# Shaping a nanobody against a HesB/YadR/YfhF-family protein

The target, a HesB/YadR/YfhF-family protein from Sphaerobacteraceae: MIEVTERALDELEAIREASNPQPGQGITLVVDDSGDLGLALAWPQEDDQVVERDGQPVIIIPKVLMDPLDGVIIDYQDVPGQEGFTLTRP

The starting nanobody: QVQLVESGGGLVQAGGSLRLSCAASGYTFSLLRMGWYRQAPGKERELVAGIYLRSGTTYYADSVKGRFTISRDNAKNTVYLQMNSLKPEDTAVYYCAAAGVFSDEEKYWGQGTQVTVSS

Here is the predicted structure of the unmutated complex.
């Protein structure tokens, strides 16, 4: 199970709104050609982990990423000059 | 998934000004920050300036503070570097760079634009 903090959800919701999503689209995690994690827009698929706000998907964790990311906490750091998402395993 | 295109480089006399532009295309909503790096012949690439795209927080190398200003136009997915009071030591290839929201390093790079400051 991946945990997404409330602060990270706030930021992901802002990113979703800025991306001009179609109805029912959320931010999904993708792995690019170099193996790095990134973002895209998608509709939830069966067995995805979905975090919603106000009936809208905010972040979608694809089924294929659930095992690789198991136990990861996604948070967002607000410190000026050190802003960004963090991924940690306790 | 992101392309960066620089423009605005050229030849200028010392004390002069130039404005560089960097237009981003592709999955621009996935970017955390954009900025400028430069590389002079025989030197390592160094940070010049950067901006966090959502907060607008800026940062600069000490050598350019007070002379260079980075700004953004999020509607155009473009950042600008206003370079004033140029010195011959500012001569370099200037690269636009961007980091994704989950990255701790710049991942996307432009082709570079030459800035030459004559005495």
């Amino acid at each position: 199970m991946i945990e997404v903090t409330e602060r990270a959800l706030d930021e992901l919701e802002a990113i979703r709104e800025a991306s001009n999503p179609q109805p029912g689209q959320g931010i999904t995690l993708v792995v690019d050609d170099s193996g790095d994690l990134g973002l895209a827009l998608a509709w939830p698929q069966e067995d995805d982990q979905v975090v919603e706000r106000d009936g809208q998907p905010v972040i979608i964790i694809p089924k294929v990423l659930m095992d690789p990311l198991d136990g990861v906490i996604i948070d967002y750091q607000d410190v000026p000059g050190q802003e960004g998402f963090t991924l940690t395993r306790p | 998934q992101v392309q960066l295109v620089e423009s605005g480089g050229g030849l200028v006399q010392a004390g002069g000004s130039l404005r560089l532009s960097c237009a981003a295309s592709g999955y621009t909503f996935s970017l955390l920050r954009m900025g400028w790096y430069r590389q002079a012949p025989g030197k390592e690439r160094e940070l010049v300036a950067g901006i966090y795209l959502r907060s607008g927080t800026t940062y600069y190398a000490d050598s350019v503070k007070g002379r260079f200003t980075i700004s953004r136009d999020n509607a155009k997915n473009t950042v600008y570097l206003q370079m004033n009071s140029l010195k011959p030591e500012d001569t370099a290839v200037y690269y636009c760079a961007a980091a994704g929201v989950f990255s701790d390093e710049e991942k996307y790079w432009g082709q570079g634009t030459q800035v030459t400051v004559s005495s």

The target's site combines hydrophobic residues, including Ile15, Leu39 and Phe85, with acidic ones, including Glu11, Asp32, Asp36 and Glu83. Below, residues belong to the binder unless marked as the target's. Numbering is sequential along each chain, and CDR1 to CDR3 are the nanobody's binding loops. Every structure and binding effect here is computed, not measured.

## Phe29Leu, Thr57Asn, Ala99Arg

Q: Do Phe29Leu, Thr57Asn and Ala99Arg give the target a stronger partner than the starting design?

A: Yes, a stronger one is predicted, and it becomes the incumbent, the design we build on. In CDR1, Leu29 keeps target Ser19, Leu39 and Ala40 but releases target Ile15, which Arg54 picks up. Ser30 gains a hydrogen bond to the backbone of target Leu39. In CDR2, Asn57 bonds to target Glu83 as threonine did, while CDR3's Arg99 only grazes it. No single mutation can take the credit.

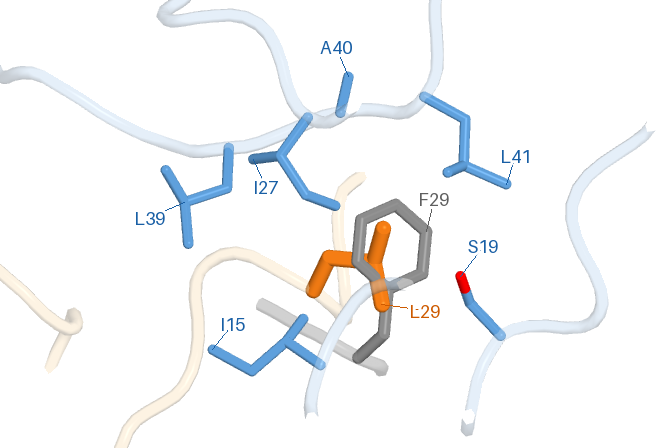
Phe29Leu near target Ile15, Ser19 and Leu39, with the old side chain gray, the new orange and the target blue. Throughout, dashed lines are the polar contacts of just the one model drawn; the description keeps to bonds found in a majority of the models.

## Leu29Ile, Leu32Val, Tyr52Phe

Q: Is the Leu29Ile, Leu32Val, Tyr52Phe variant going to bind worse?

A: Yes, worse in the model. Ile29 trades leucine's contacts for target Ile15, and the shorter Val32 withdraws from target Glu83 and Gly84, although Phe52 still meets target Glu83. Val101 loses its backbone hydrogen bond with target Phe85. Beta-branched side chains may fit CDR1 poorly.

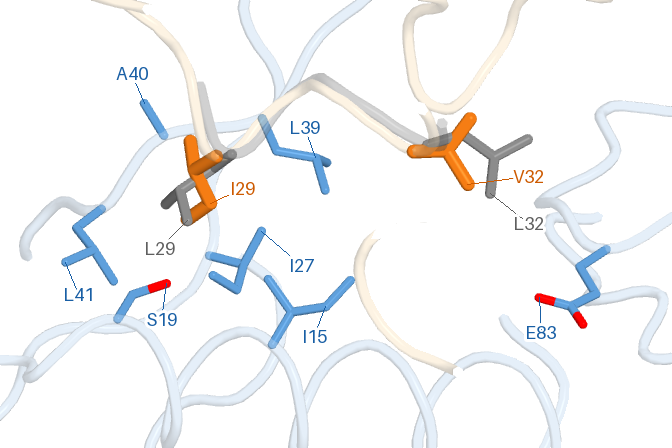
Leu29Ile and Leu32Val beside target Ile15, Leu39 and Glu83.

## Tyr52Glu, Tyr108Ser

Q: What do Tyr52Glu and Tyr108Ser do to binding?

A: They greatly weaken predicted binding. A ring resting on target Glu83 becomes a like charge, and repulsion may explain why Ser55 and Asn57 lose their bonds there. In CDR3, little Ser108 drops tyrosine's hydrogen bond to target Asp32.

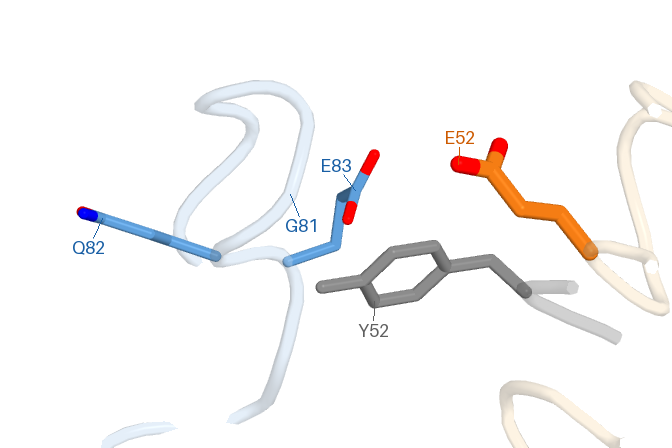
Tyr52Glu beside target Gly81, Gln82 and Glu83.

## Tyr52Phe, Asn57Thr, Val101Arg

Q: Should Tyr52Phe, Asn57Thr and Val101Arg make a worse binder than the incumbent?

A: Yes, far worse by prediction. Phe52 stays against target Glu83, but Thr57 loses its bond there. Arg101 keeps target Phe85 while exchanging target Leu39 for Ile15, and its long, charged side chain may suit this hydrophobic patch poorly.

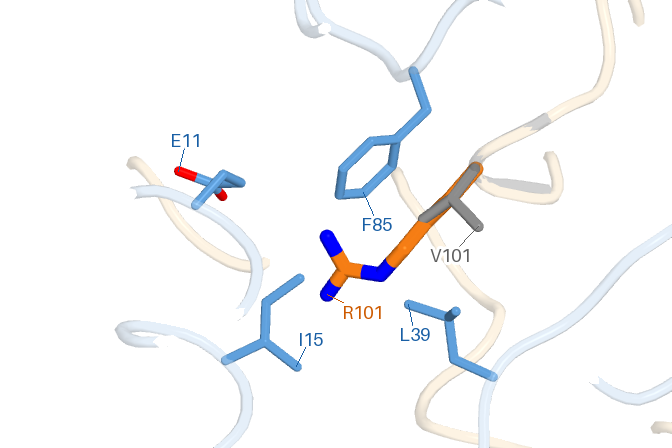
Val101Arg among target Ile15, Leu39 and Phe85.

## Tyr52His, Tyr108His

Q: Do Tyr52His and Tyr108His give the target a stronger partner?

A: No, a weaker one is expected. His52 still lies against target Glu83, but Ser55 and Asn57 stop bonding to it, and His108 loses the bond to target Asp32. Histidine probably lacks tyrosine's reach.

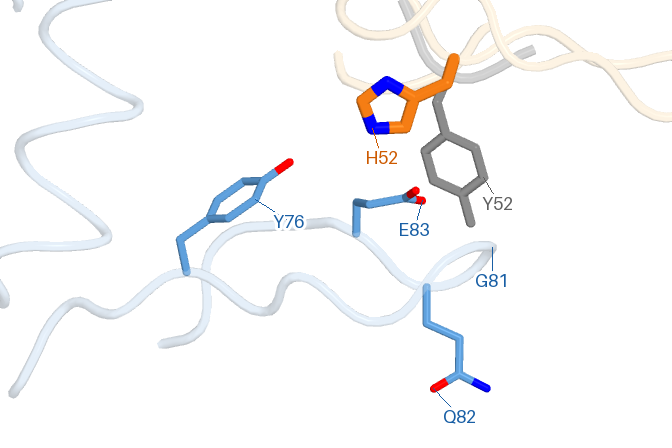
Tyr52His near target Gly81 and Glu83.

## Ser30Phe, Ser55Arg, Phe102Trp

Q: Will the Ser30Phe, Ser55Arg, Phe102Trp variant bind worse?

A: Yes, far worse in the prediction, with no reliable placement on the target. In the incumbent, Ser30 sits against target Gly38, Ser55 bonds to target Glu83, and Phe102 nestles among target Leu29, Leu37, Leu39, Phe85 and Leu87. Every replacement is larger, so crowding is plausible.

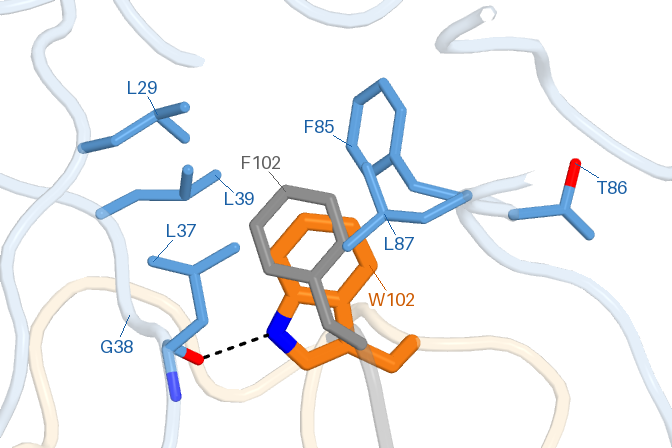
Phe102Trp among target Leu37, Phe85 and Leu87.

## Leu29Phe, Arg33Glu

Q: What happens to binding with Leu29Phe and Arg33Glu?

A: Predicted binding weakens sharply. Phe29 regains target Ile15, but Arg54 loses it, and the bonds from Ser30 and Val101 to the target's backbone disappear. Position 33 in CDR1 has no steady contact either way, though added negative charge may be unwelcome near an acidic site.

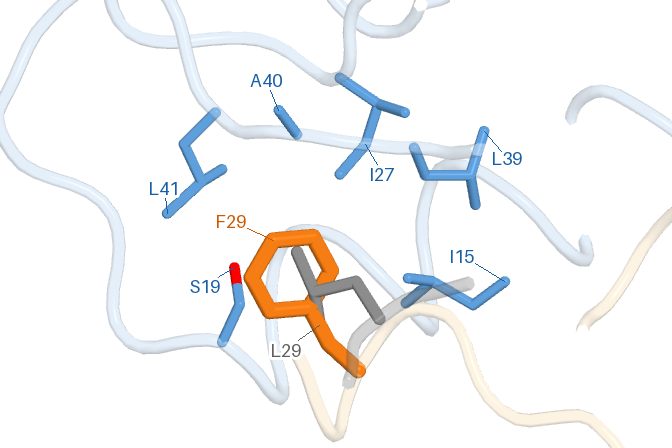
Leu29Phe beside target Ile15, Ser19 and Leu39.

## Arg54Tyr, Phe102Val, Lys107Gln

Q: Should we expect worse binding from Arg54Tyr, Phe102Val and Lys107Gln?

A: Yes, predicted binding is far worse, and the complex is too uncertain to read. The mutations remove the charges that paired Arg54 with target Glu11 and Lys107 with target Asp36. Valine probably also underfills the space Phe102 occupied.

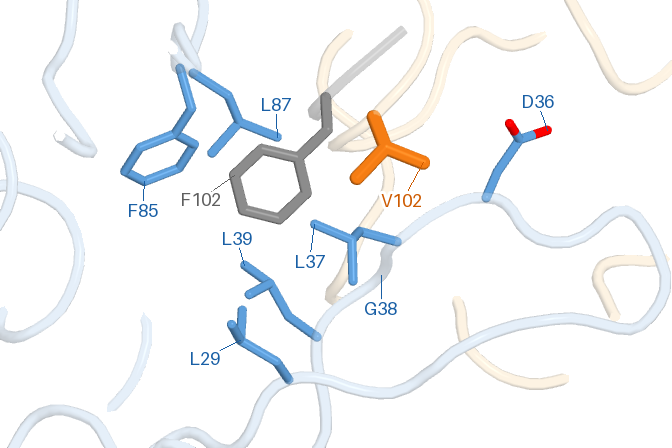
Phe102Val, overlaid on the incumbent's pose, near target Leu37, Phe85 and Leu87.

## Leu29Asn, Ser30Arg

Q: Do Leu29Asn and Ser30Arg make a stronger partner than the incumbent?

A: No, a much weaker one in the model. Polar Asn29 only brushes target Leu39, and Arg30 loses serine's bond to that residue's backbone. Val101's backbone bond goes too. This stretch of CDR1 seems to need a hydrophobic residue followed by a small one.

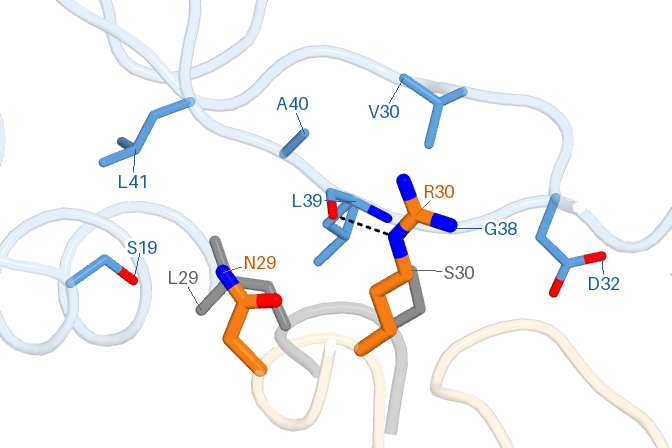
Leu29Asn and Ser30Arg near target Gly38, Leu39 and Ala40.

## Ser30Glu, Tyr52Trp, Phe102Ser

Q: Is the Ser30Glu, Tyr52Trp, Phe102Ser variant going to bind worse?

A: Yes, far worse as computed, and no trustworthy arrangement emerges. Serine is unlikely to replace Phe102's hydrophobic packing, Glu30 brings charge where serine met the target's backbone, and Trp52 adds bulk by target Glu83. Any of these could contribute.

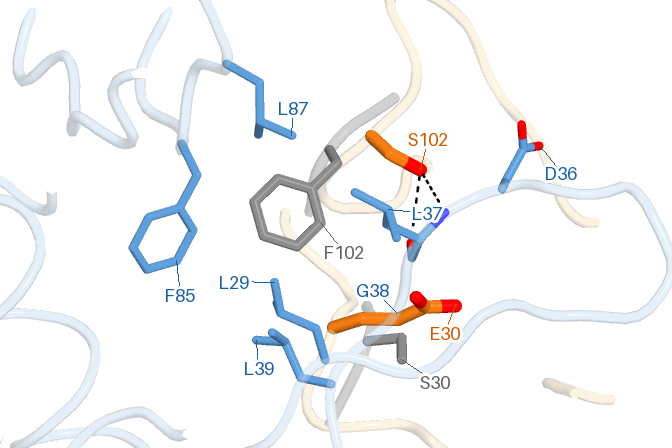
Phe102Ser and Ser30Glu near target Leu37, Leu39 and Phe85.

## Ser30Leu, Tyr108His

Q: What do Ser30Leu and Tyr108His do to binding?

A: They weaken modelled binding greatly and leave the docking uncertain. Leucine lacks the hydroxyl that bonded to target Leu39, and His108 may again miss target Asp32. The earlier His108 variant suffered less, so suspicion falls on Leu30, without proof.

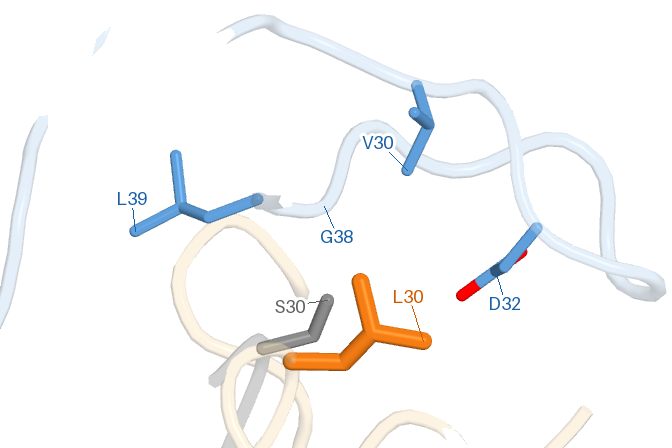
Ser30Leu beside target Gly38 and Leu39.

## Arg54Ser, Asn57Asp, Val101Ile

Q: Should the Arg54Ser, Asn57Asp, Val101Ile variant bind worse than the incumbent?

A: Yes, far worse by prediction, with no dependable structure to explain it. Ser54 gives up arginine's reach to the target helix carrying Glu11 and Ile15, Asp57 may repel target Glu83, and Ile101 may crowd target Leu39 and Phe85.

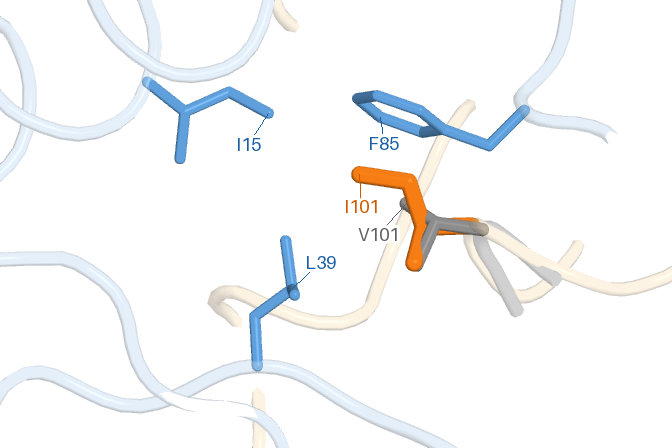
Val101Ile among target Ile15, Leu39 and Phe85.

## Leu32Glu, Arg54Gln

Q: Do Leu32Glu and Arg54Gln give the target a stronger partner?

A: Yes, a stronger one is predicted, and it becomes the incumbent. Glu32 keeps leucine's contact with target Gly84 and adds a hydrogen bond to the backbone of target Phe85, while Val101 loses its own bond there. Gln54 retains target Ile15 without the salt bridge to target Glu11. Arg99 now bonds to the backbone of target Glu83, and Phe102 reaches target Ile74. The gains apparently outweigh the losses, though neither mutation is tested alone.

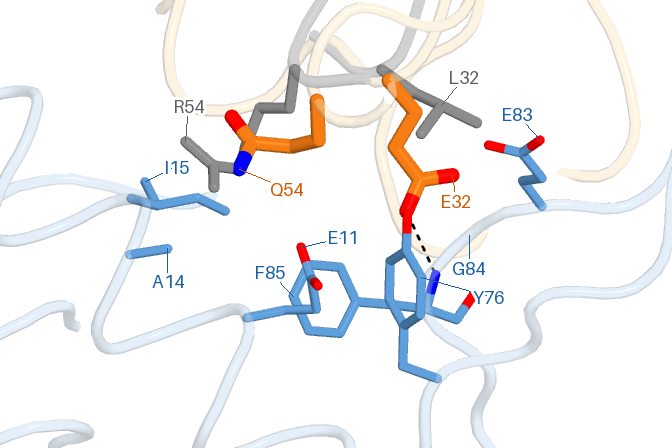
Arg54Gln and Leu32Glu near target Glu11, Ile15, Gly84 and Phe85.

## Tyr52Thr, Gln54Leu, Phe102Leu

Q: Will the Tyr52Thr, Gln54Leu, Phe102Leu variant bind worse?

A: Yes, far worse in the model, which cannot place it with confidence. Thr52 is probably too short for tyrosine's bond to the backbone of target Gly81. Leu54 could still meet target Ile15, but Leu102 may not replace a broad ring against target Leu37, Ile74 and Phe85.

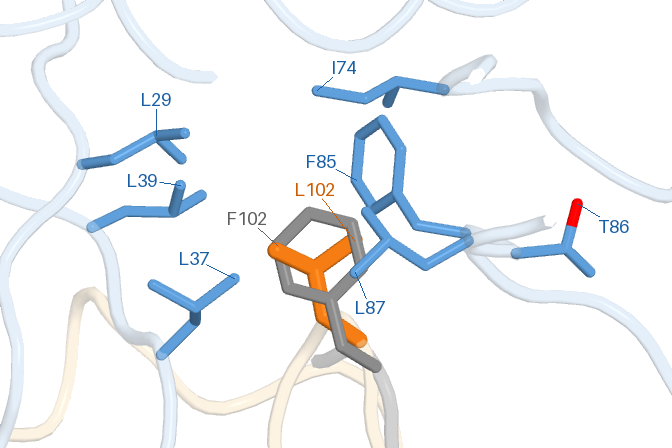
Phe102Leu among target Leu37, Ile74 and Phe85.

## Leu29Ile, Tyr52Arg, Tyr108Phe

Q: How do Leu29Ile, Tyr52Arg and Tyr108Phe affect binding?

A: They weaken predicted binding greatly, even though Ile29 finds hydrophobic contacts and Arg52 forms a salt bridge with target Glu83. Phe108 lacks the hydroxyl for target Asp32, Glu32 loses target Gly84 and Phe85, and Ser55 releases target Glu83. A new charge pair seemingly cannot repay those losses.

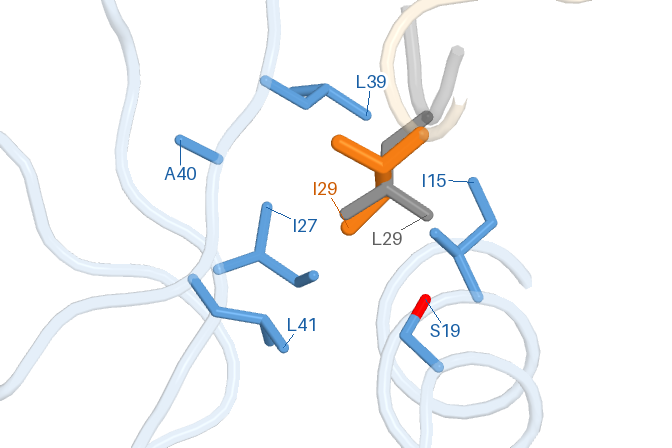
Leu29Ile near target Ile15, Leu39, Ala40 and Leu41.

## Glu32Leu, Gln54Arg, Arg99Ala

Q: Should Glu32Leu, Gln54Arg and Arg99Ala make a worse binder than the incumbent?

A: Yes, worse by prediction. Arg54's salt bridge to target Glu11 and Val101's backbone bond return, but positions 32, 52 and 99 lose their bonds to the backbone of target Phe85, Gly81 and Glu83, respectively. This supports the value of that network without isolating any member.

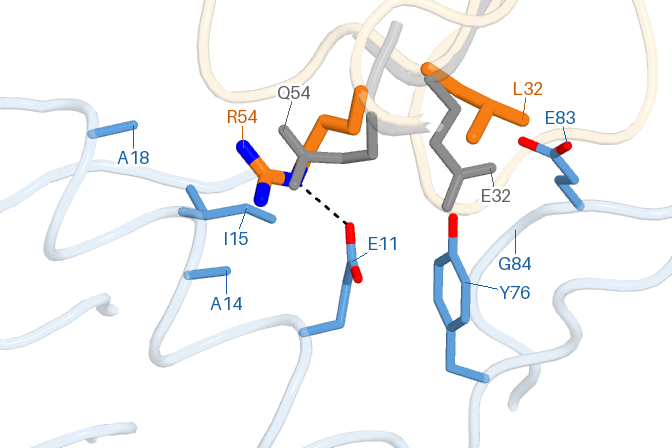
Gln54Arg and Glu32Leu near target Glu11, Ile15, Glu83 and Gly84.

## The resulting design

The best design overall carries Phe29Leu, Leu32Glu, Arg54Gln, Thr57Asn and Ala99Arg. It is predicted to bind better than the start, with moderate confidence in its interface.

Its sequence: QVQLVESGGGLVQAGGSLRLSCAASGYTLSLERMGWYRQAPGKERELVAGIYLQSGNTYYADSVKGRFTISRDNAKNTVYLQMNSLKPEDTAVYYCAARGVFSDEEKYWGQGTQVTVSS

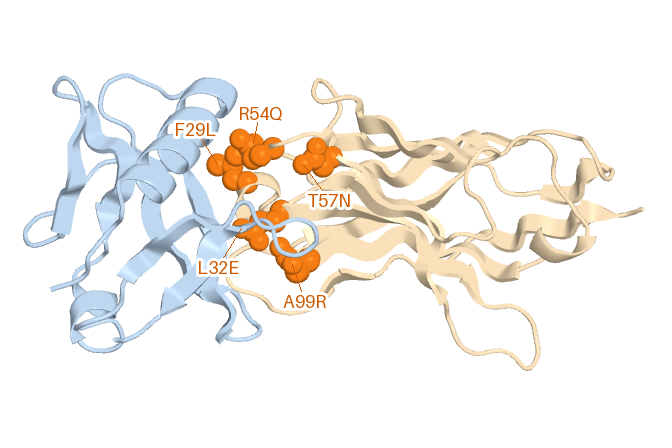
The final complex, with the target pale blue, the binder pale orange and the mutated side chains as orange spheres.

## What this target wants

The predictions favor a hydrophobic core of Phe102, a compact Val101 and Leu29 against the target's strands, with a small Ser30 bonding to the backbone of target Leu39. Around it they favor hydrogen bonds: Glu32, Tyr52 and Arg99 to the target's backbone, Ser55 and Asn57 to target Glu83, and Tyr108 to target Asp32. Lys107 pairs with target Asp36, while neutral Gln54 suffices against target Ile15.

Because mutations come in groups, the cautions are inferences. The predictions discourage enlarging Ser30, replacing Phe102 or either of those tyrosines, and putting acids at 52 or 57. They also warn against reasoning from charge alone: this acidic site accepts a glutamate that finds a backbone partner, and an extra salt bridge guarantees nothing.